# Mutating a helical minibinder against a recombinase family protein

An arginine set between a proline and a pair of glycines offers its positive charge from a loop of the target, a recombinase family protein from Acetobacteraceae. The starting binder, 65 residues in three helices, met it with acidic side chains.

Target sequence: MRAGSTTRYAVGLYRVSTAEQGQSGLGLEAQQASVRAFVASQGWTLVSEHSDIASGKDDRRPGFQAALLKCRQLGAALVAARLDRITRRAHTLSQLLEDGVSIRAADMPGADDLMMRIYAAMAQKERELISARTKAALAAAKTRGTVLGGDRGYRPERGPEAGAAAVARRRAAERASYRLALEIERVRAYGVQSHAEMARVLTARGVPTPRGGRVWTHTTVARVLQRIPGSTTAACRGQVP

Starting binder: SIYEDFQDKLNEIFYDFLKKQGVPSDLAVDFFNEFYEQNPDISMEELAEKQFLFLLRKLAEWRAQ

Modelled complex:
Amino acid sequence: MRAGSTTRYAVGLYRVSTAEQGQSGLGLEAQQASVRAFVASQGWTLVSEHSDIASGKDDRRPGFQAALLKCRQLGAALVAARLDRITRRAHTLSQLLEDGVSIRAADMPGADDLMMRIYAAMAQKERELISARTKAALAAAKTRGTVLGGDRGYRPERGPEAGAAAVARRRAAERASYRLALEIERVRAYGVQSHAEMARVLTARGVPTPRGGRVWTHTTVARVLQRIPGSTTAACRGQVP
Amino acid sequence: SIYEDFQDKLNEIFYDFLKKQGVPSDLAVDFFNEFYEQNPDISMEELAEKQFLFLLRKLAEWRAQ
Repeated sequence: MRAGSTTRYAVGLYRVSTAEQGQSGLGLEAQQASVRAFVASQGWTLVSEHSDIASGKDDRRPGFQAALLKCRQLGAALVAARLDRITRRAHTLSQLLEDGVSIRAADMPGADDLMMRIYAAMAQKERELISARTKAALAAAKTRGTVLGGDRGYRPERGPEAGAAAVARRRAAERASYRLALEIERVRAYGVQSHAEMARVLTARGVPTPRGGRVWTHTTVARVLQRIPGSTTAACRGQVP
Repeated sequence: SIYEDFQDKLNEIFYDFLKKQGVPSDLAVDFFNEFYEQNPDISMEELAEKQFLFLLRKLAEWRAQ
């Protein structure tokens, strides 16, 4: 095969609801047109098309399974009109990508393999965070000695917090909140009046969020203002005294 | 809280993604603000998927201009 060959196989996958089935195939025809146009625009060969009817009772998705088999046999890209025609579950998308299946959605033509891998990674991180929350709750129930800043010398499998260390962390958090409040007041001095505008300015200036990130949203601003020790004068909807 | 940590981590991941696509930082923040305004009570279980799909749509619209 010549270097840089763009010849590739594609497998179309469609999914219609019972209601869409009754509309003279309007949903199916639109999906087919979108996928066929996308595949043609890529210069790929559409080798087969598969469809499923979402009846509420049959979630086995025989069209989906047949499409996957074809993709694995030929190294073909799985193409749908919209990503949710393939799956609405990020975990399933991640599994498909890890299995080496290339996935495209015609309504997101800029969403190439890189963007799909980013989506899968983000969904996997969501699952990890949920699992960590569950593990933390179970671990707290088991140890029963979780202390608010002083450990009585009990040493569970998880390292306990030392009392002096907990006090130091609390004081550091108070100083960081106070410093952030001062930076927010400086931004207000430039005439910024809403949390949304504040978020744009703080992000553009590179001010770190409390968790060390770079991007602020209006909810991030609101949370910071609510957590400042003492009083905040700008907790409401961007009003400034 | 675990939810707020999750939100902040997702925001950072999605911000990196938007920046790699060439989105200016103020526009990226506008996308996030719009998402949270439209989804004020979104659950932790729905957050990653809905936010990502929303951002992909905004990115596609921005590129088409």

Every structure and outcome here was computed, and none was confirmed by experiment. Binder helix 1 faced that arginine, target R211, while helix 2 lay against target R200 and H218, and helix 3 against target Y119 and E126. Each candidate was made from, and compared with, the incumbent, the best design so far. Residues numbered up to 65 below are the binder's, and higher numbers are the target's.

## Candidate 1: E49->S/R63->L

Carrying E49->S/R63->L, the binder formed a far weaker predicted interaction than the starting design. In helix 3, E49 had rested against target Y119, while R63 only grazed G110 and M115. The candidate could not be placed reliably, so its contacts offered no explanation.

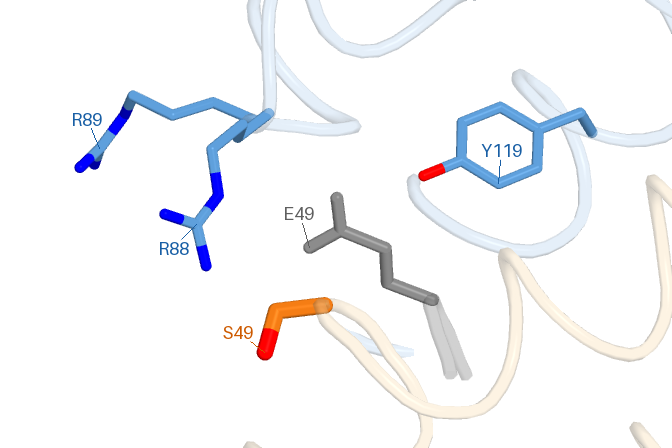
E49->S laid onto the earlier pose near target R88, R89 and Y119, with the old side chain gray, the new one orange and target residues blue. Only one of the repeated predictions is pictured each time, with dashes for its possible hydrogen bonds; the text follows the consensus of the predictions, so the two can differ.

## Candidate 2: I2->V

Our calculations indicated that I2->V was roughly neutral toward complex formation. At the start of helix 1, valine touched target R133 as isoleucine had, suggesting that the extra carbon mattered little. The starting design remained the incumbent.

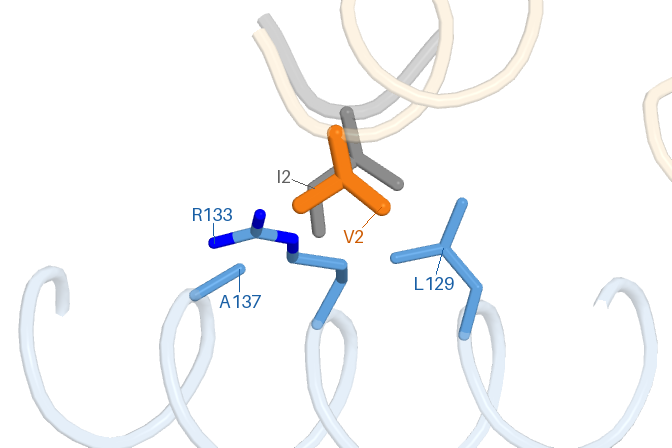
I2->V beside target L129, R133 and A137.

## Candidate 3: F14->M/E49->Q

Incorporating F14->M/E49->Q boosted predicted affinity. In helix 1, position 14 moved from target M122 to L114 and I118, while position 49 left Y119 without finding a regular partner. The binder shifted, bringing its F6 against target A121 and K125. Flexible methionine may have suited the aliphatic patch better than a rigid ring, although neither mutation was tested alone. Both were carried forward.

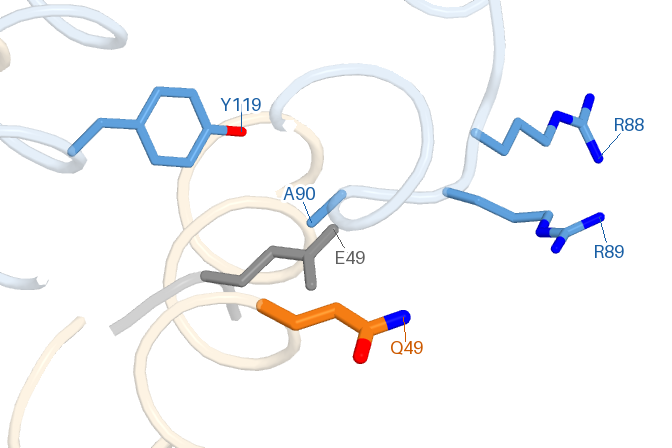
E49->Q with target R88, R89, A90 and Y119.

## Candidate 4: N11->Y

Introducing N11->Y sharply lowered predicted binding. N11, in helix 1, had just brushed target V215 and T217, and the candidate had no dependable pose. A bulky ring may not have fitted there.

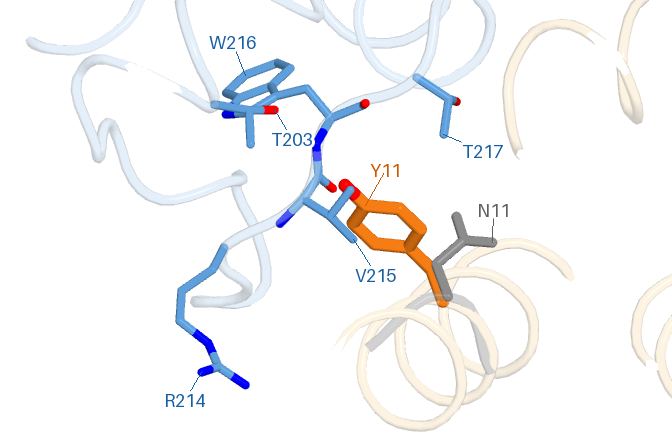
N11->Y laid onto the earlier pose near target V215, W216 and T217.

## Candidate 5: D5->E/L10->Y

With D5->E/L10->Y in helix 1, the modelled interaction was far weaker than the incumbent's. D5 had formed a salt bridge with target R211, and L10 a hydrophobic contact with I118. Tyrosine might have crowded the latter, but no trustworthy pose emerged to test that idea.

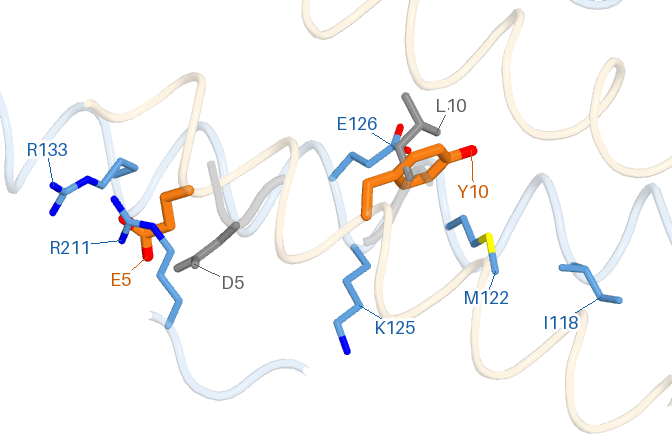
D5->E/L10->Y with target I118, M122 and R211.

## Candidate 6: D8->Q

Our calculations indicated that D8->Q disfavored complex formation. This helix 1 aspartate had formed salt bridges with target R211 and R223. Glutamine still touched R211 and hydrogen-bonded to T209 and the V215 backbone, but these neutral contacts apparently did not make up for the lost charge pairing.

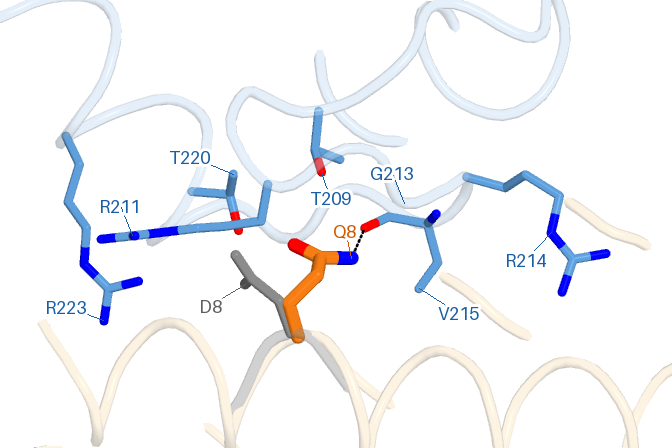
D8->Q among target T209, R211, V215 and R223.

## Candidate 7: L53->N

Incorporating L53->N improved computed affinity, and the candidate became the incumbent. Neither side chain at this helix 3 position held a consistent target contact in this comparison. Elsewhere, binder M44 gained target L129 and binder M14 lost I118, so the contacts did not clearly explain the gain.

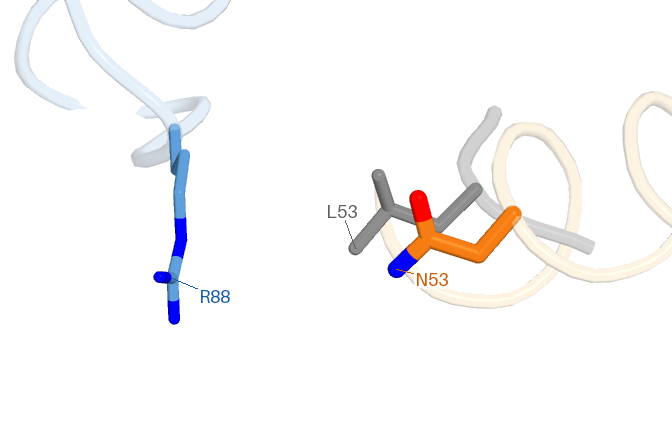
L53->N near target R88.

## Candidate 8: I13->T

Introducing I13->T greatly lowered predicted binding. I13, in helix 1, had lain against target R117 and I118, whereas threonine met M122 in a shifted pose that lacked the salt bridge from binder E4 to target R223. The smaller, more polar side chain probably held the helix in place less well.

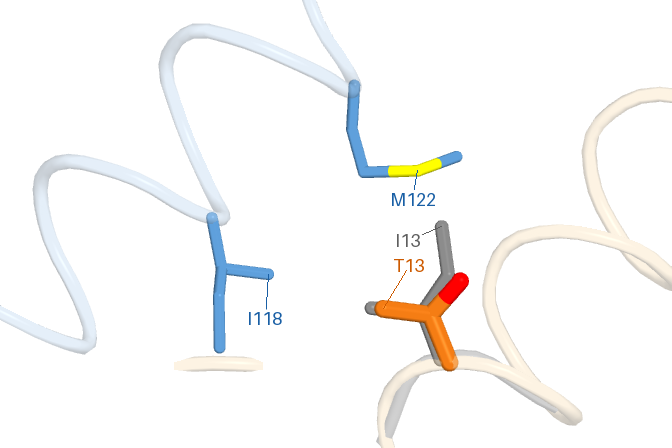
I13->T near target I118 and M122, with the old binder laid onto the new pose.

## Candidate 9: E12->S/F52->L

Carrying E12->S/F52->L, the binder formed a stronger predicted interaction than the incumbent. In helix 1, serine gave up the salt bridge to target R214 but kept a hydrogen bond to its backbone. Nearby, binder D8 exchanged its R223 salt bridge for hydrogen bonds to T209 and the G213 backbone.

In helix 3, leucine kept target M115 and I118, left L114 and reached T87 and L93, perhaps fitting this largely nonpolar surface better than a flat ring. The credit could not be divided, and both mutations were kept.

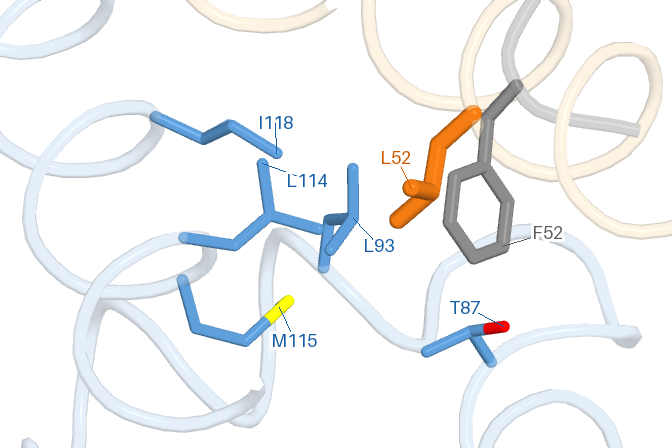
F52->L among target T87, L93, L114, M115 and I118.

## Candidate 10: S1->V/E4->M

Our calculations indicated that S1->V/E4->M strongly disfavored complex formation. The terminal S1 had only skimmed target R211, but E4 in helix 1 had formed salt bridges with R211 and R223. Neither replacement held on to the target. Losing the acid was the likelier cause, though it was not isolated.

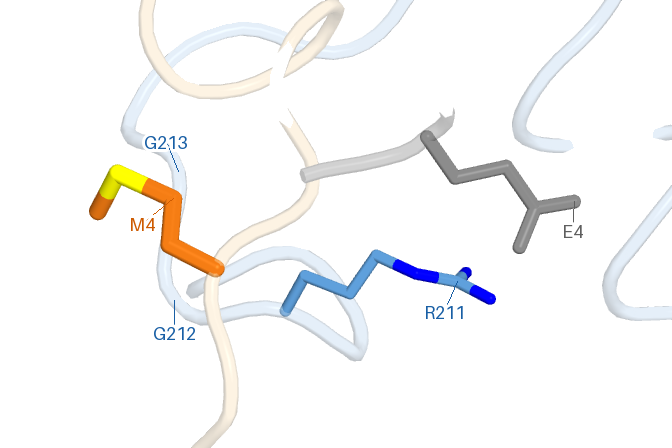
E4->M near target R211, G212 and G213, with the old binder laid onto the new pose.

## Candidate 11: A48->E

Incorporating A48->E greatly reduced predicted affinity. The helix 3 alanine had sat against target M122. In a shifted pose, glutamate paired with R133 but lay close to the similarly charged E126. A small nonpolar contact seemed to be worth more here than a new salt bridge.

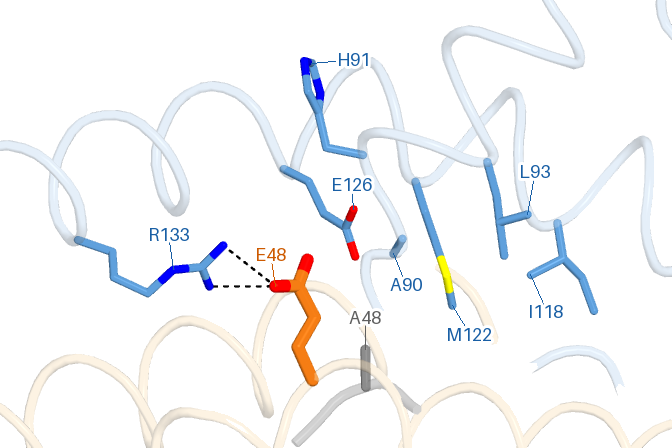
A48->E with target M122, E126 and R133.

## Candidate 12: F17->I

Introducing F17->I lowered modelled binding by a wide margin. The helix 1 ring had covered target M108 and L114, while isoleucine met M122 as the binder moved. Hydrophobicity alone was apparently insufficient without the reach or shape of phenylalanine.

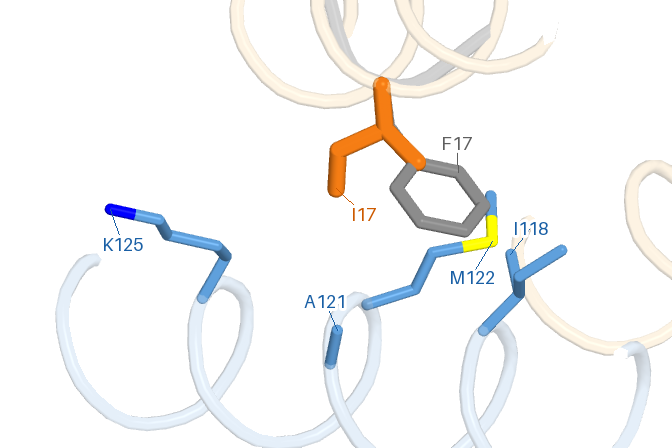
F17->I near target I118, A121 and M122, with the old binder laid onto the new pose.

## Candidate 13: F6->H

With F6->H, the computed interaction was far weaker than the incumbent's. F6, in helix 1, had nestled among target A121, M122 and K125, but the pose changed and histidine merely grazed L129. Its smaller, polar ring was probably a poor match for alanine, methionine and the hydrocarbon stem of lysine.

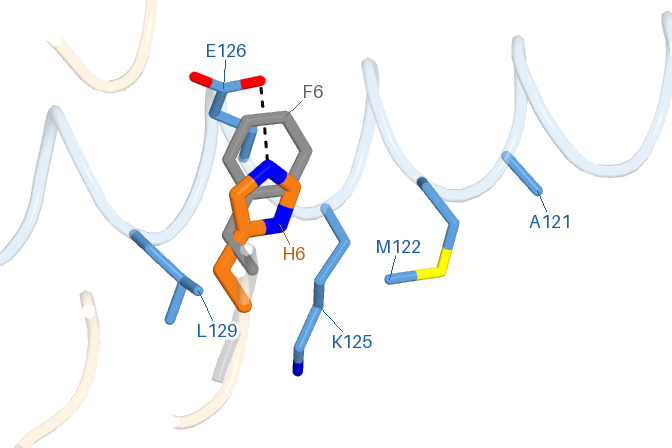
F6->H with target A121, M122, K125 and L129.

## Candidate 14: D5->E/Q49->V

Our calculations indicated that D5->E/Q49->V disfavored complex formation. E5 preserved the contacts of D5, including the salt bridge to target R211. In the incumbent, Q49 now hydrogen-bonded to the backbone of target T87, R89 and L93. Valine touched R88, R89 and A90, but its side chain cannot make such bonds, a plausible though unproven cause of the decline.

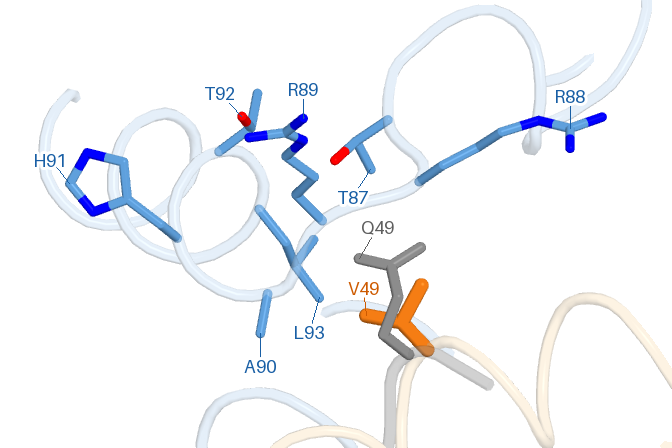
Q49->V beside target T87, R88, R89, A90 and L93.

## Candidate 15: S25->R/L52->A

Incorporating S25->R/L52->A cut predicted affinity steeply and left no credible pose. Alanine probably could not fill the space L52 had occupied among target T87, L93, M115 and I118. The long arginine might also have interfered in helix 2, where S25 had lightly touched target T203 and A204.

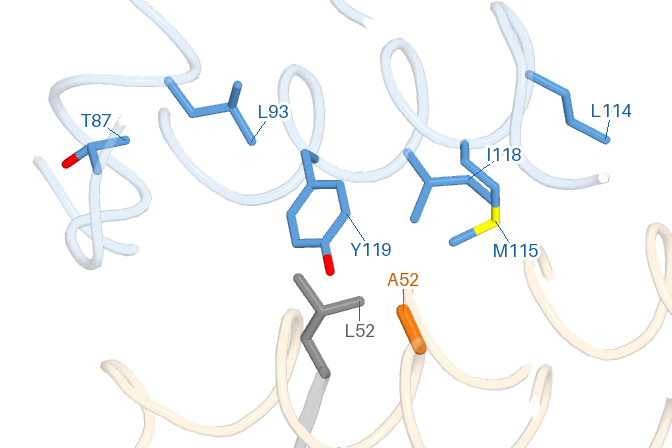
L52->A among target T87, L93, M115 and I118.

## Candidate 16: K9->P/A60->H

Introducing K9->P/A60->H greatly lowered expected binding. K9 had leaned on target A121, and A60 in helix 3 had scarcely reached R82. Neither replacement made a lasting contact. Proline lacks the backbone hydrogen that a helix relies on and may have distorted helix 1, though its effect was not separated from histidine's.

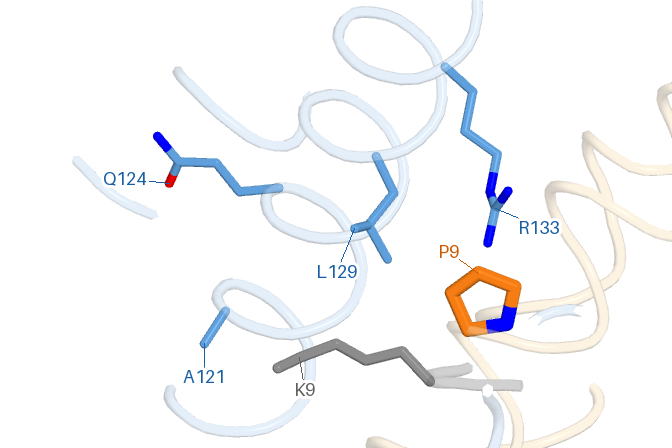
K9->P near target A121 and Q124.

## Candidate 17: D8->Y/Q21->F

Carrying D8->Y/Q21->F, the binder formed a far weaker predicted interaction than the incumbent, and its placement was uncertain. In helix 1, D8 had hydrogen-bonded to target T209 and the G213 backbone, and Q21 to the P109 backbone. Large rings presumably suited one or both polar sites poorly.

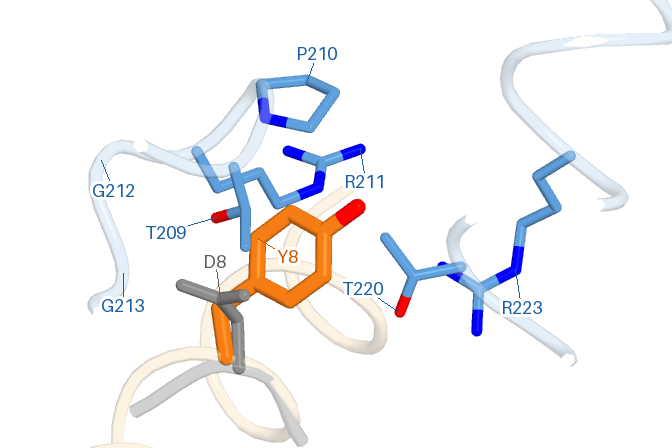
D8->Y laid onto the earlier pose near target T209, R211 and G213.

## Candidate 18: Q49->Y/L52->F

Our calculations indicated that Q49->Y/L52->F strongly disfavored complex formation. Both helix 3 rings settled against target Y119. Position 49 lost its hydrogen bonds to the target backbone, and position 52 lost T87 and L93, suggesting that aromatic contact was a poor substitute for holding that region.

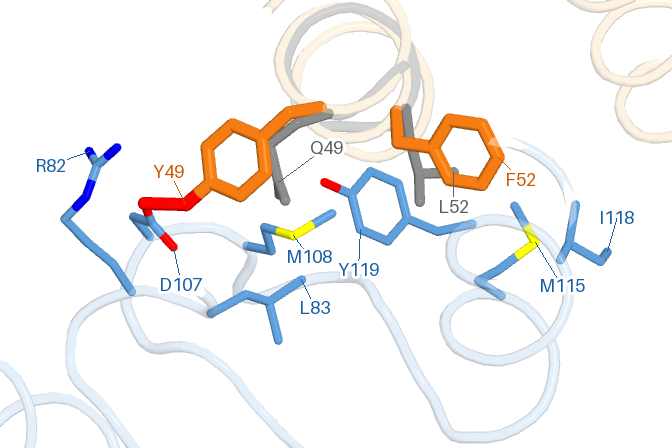
Q49->Y/L52->F near target M115, I118 and Y119, with the old binder laid onto the new pose.

## The final design and what the target wants

Candidate 9 was the best design overall, carrying E12->S/F14->M/E49->Q/F52->L/L53->N relative to the start. Its predicted binding was far better than the starting design's, and its interface was modelled with confidence.

Final binder: SIYEDFQDKLNSIMYDFLKKQGVPSDLAVDFFNEFYEQNPDISMEELAQKQLNFLLRKLAEWRAQ

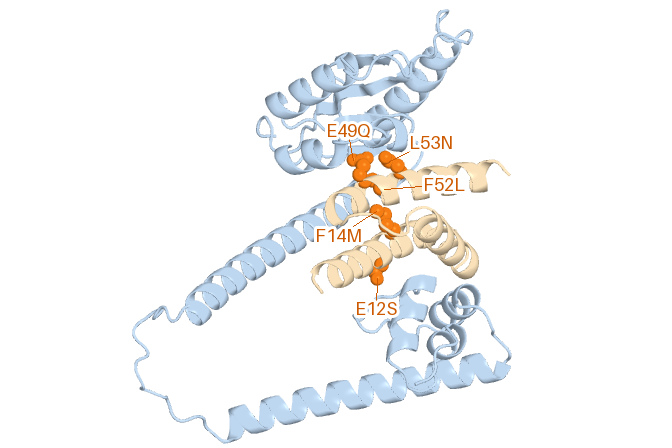
The final complex, with the target pale blue, the binder pale orange and side chains that differ from the start as orange spheres.

On helix 1, the predictions favored acids at binder positions 4, 5 and 8, facing the basic region around target R211 and R223. They also favored substantial nonpolar side chains, F6, I13 and F17, along the target surface from M108 to K125. S12 and M14 belonged to successful pairs, but neither was tested alone.

On helix 3, the predictions favored small A48 against target M122, leucine at 52 between L93, M115 and I118, and amides at 49 and 53. In the final model, both amides hydrogen-bonded to the target backbone around T87. Helix 2 stayed unchanged, with V29 against target A199 and T203, D30 paired with R200, and N33 bonded to H218, so alternatives at those positions remained untested.

The predictions argued against neutralizing position 8, charging 48, adding a large ring at 11, or shrinking 6, 13 or 17. Paired mutations also cautioned against losing the acid at 4, proline at 9, aromatics at 8, 10, 21 or 49, and either alanine or phenylalanine at 52.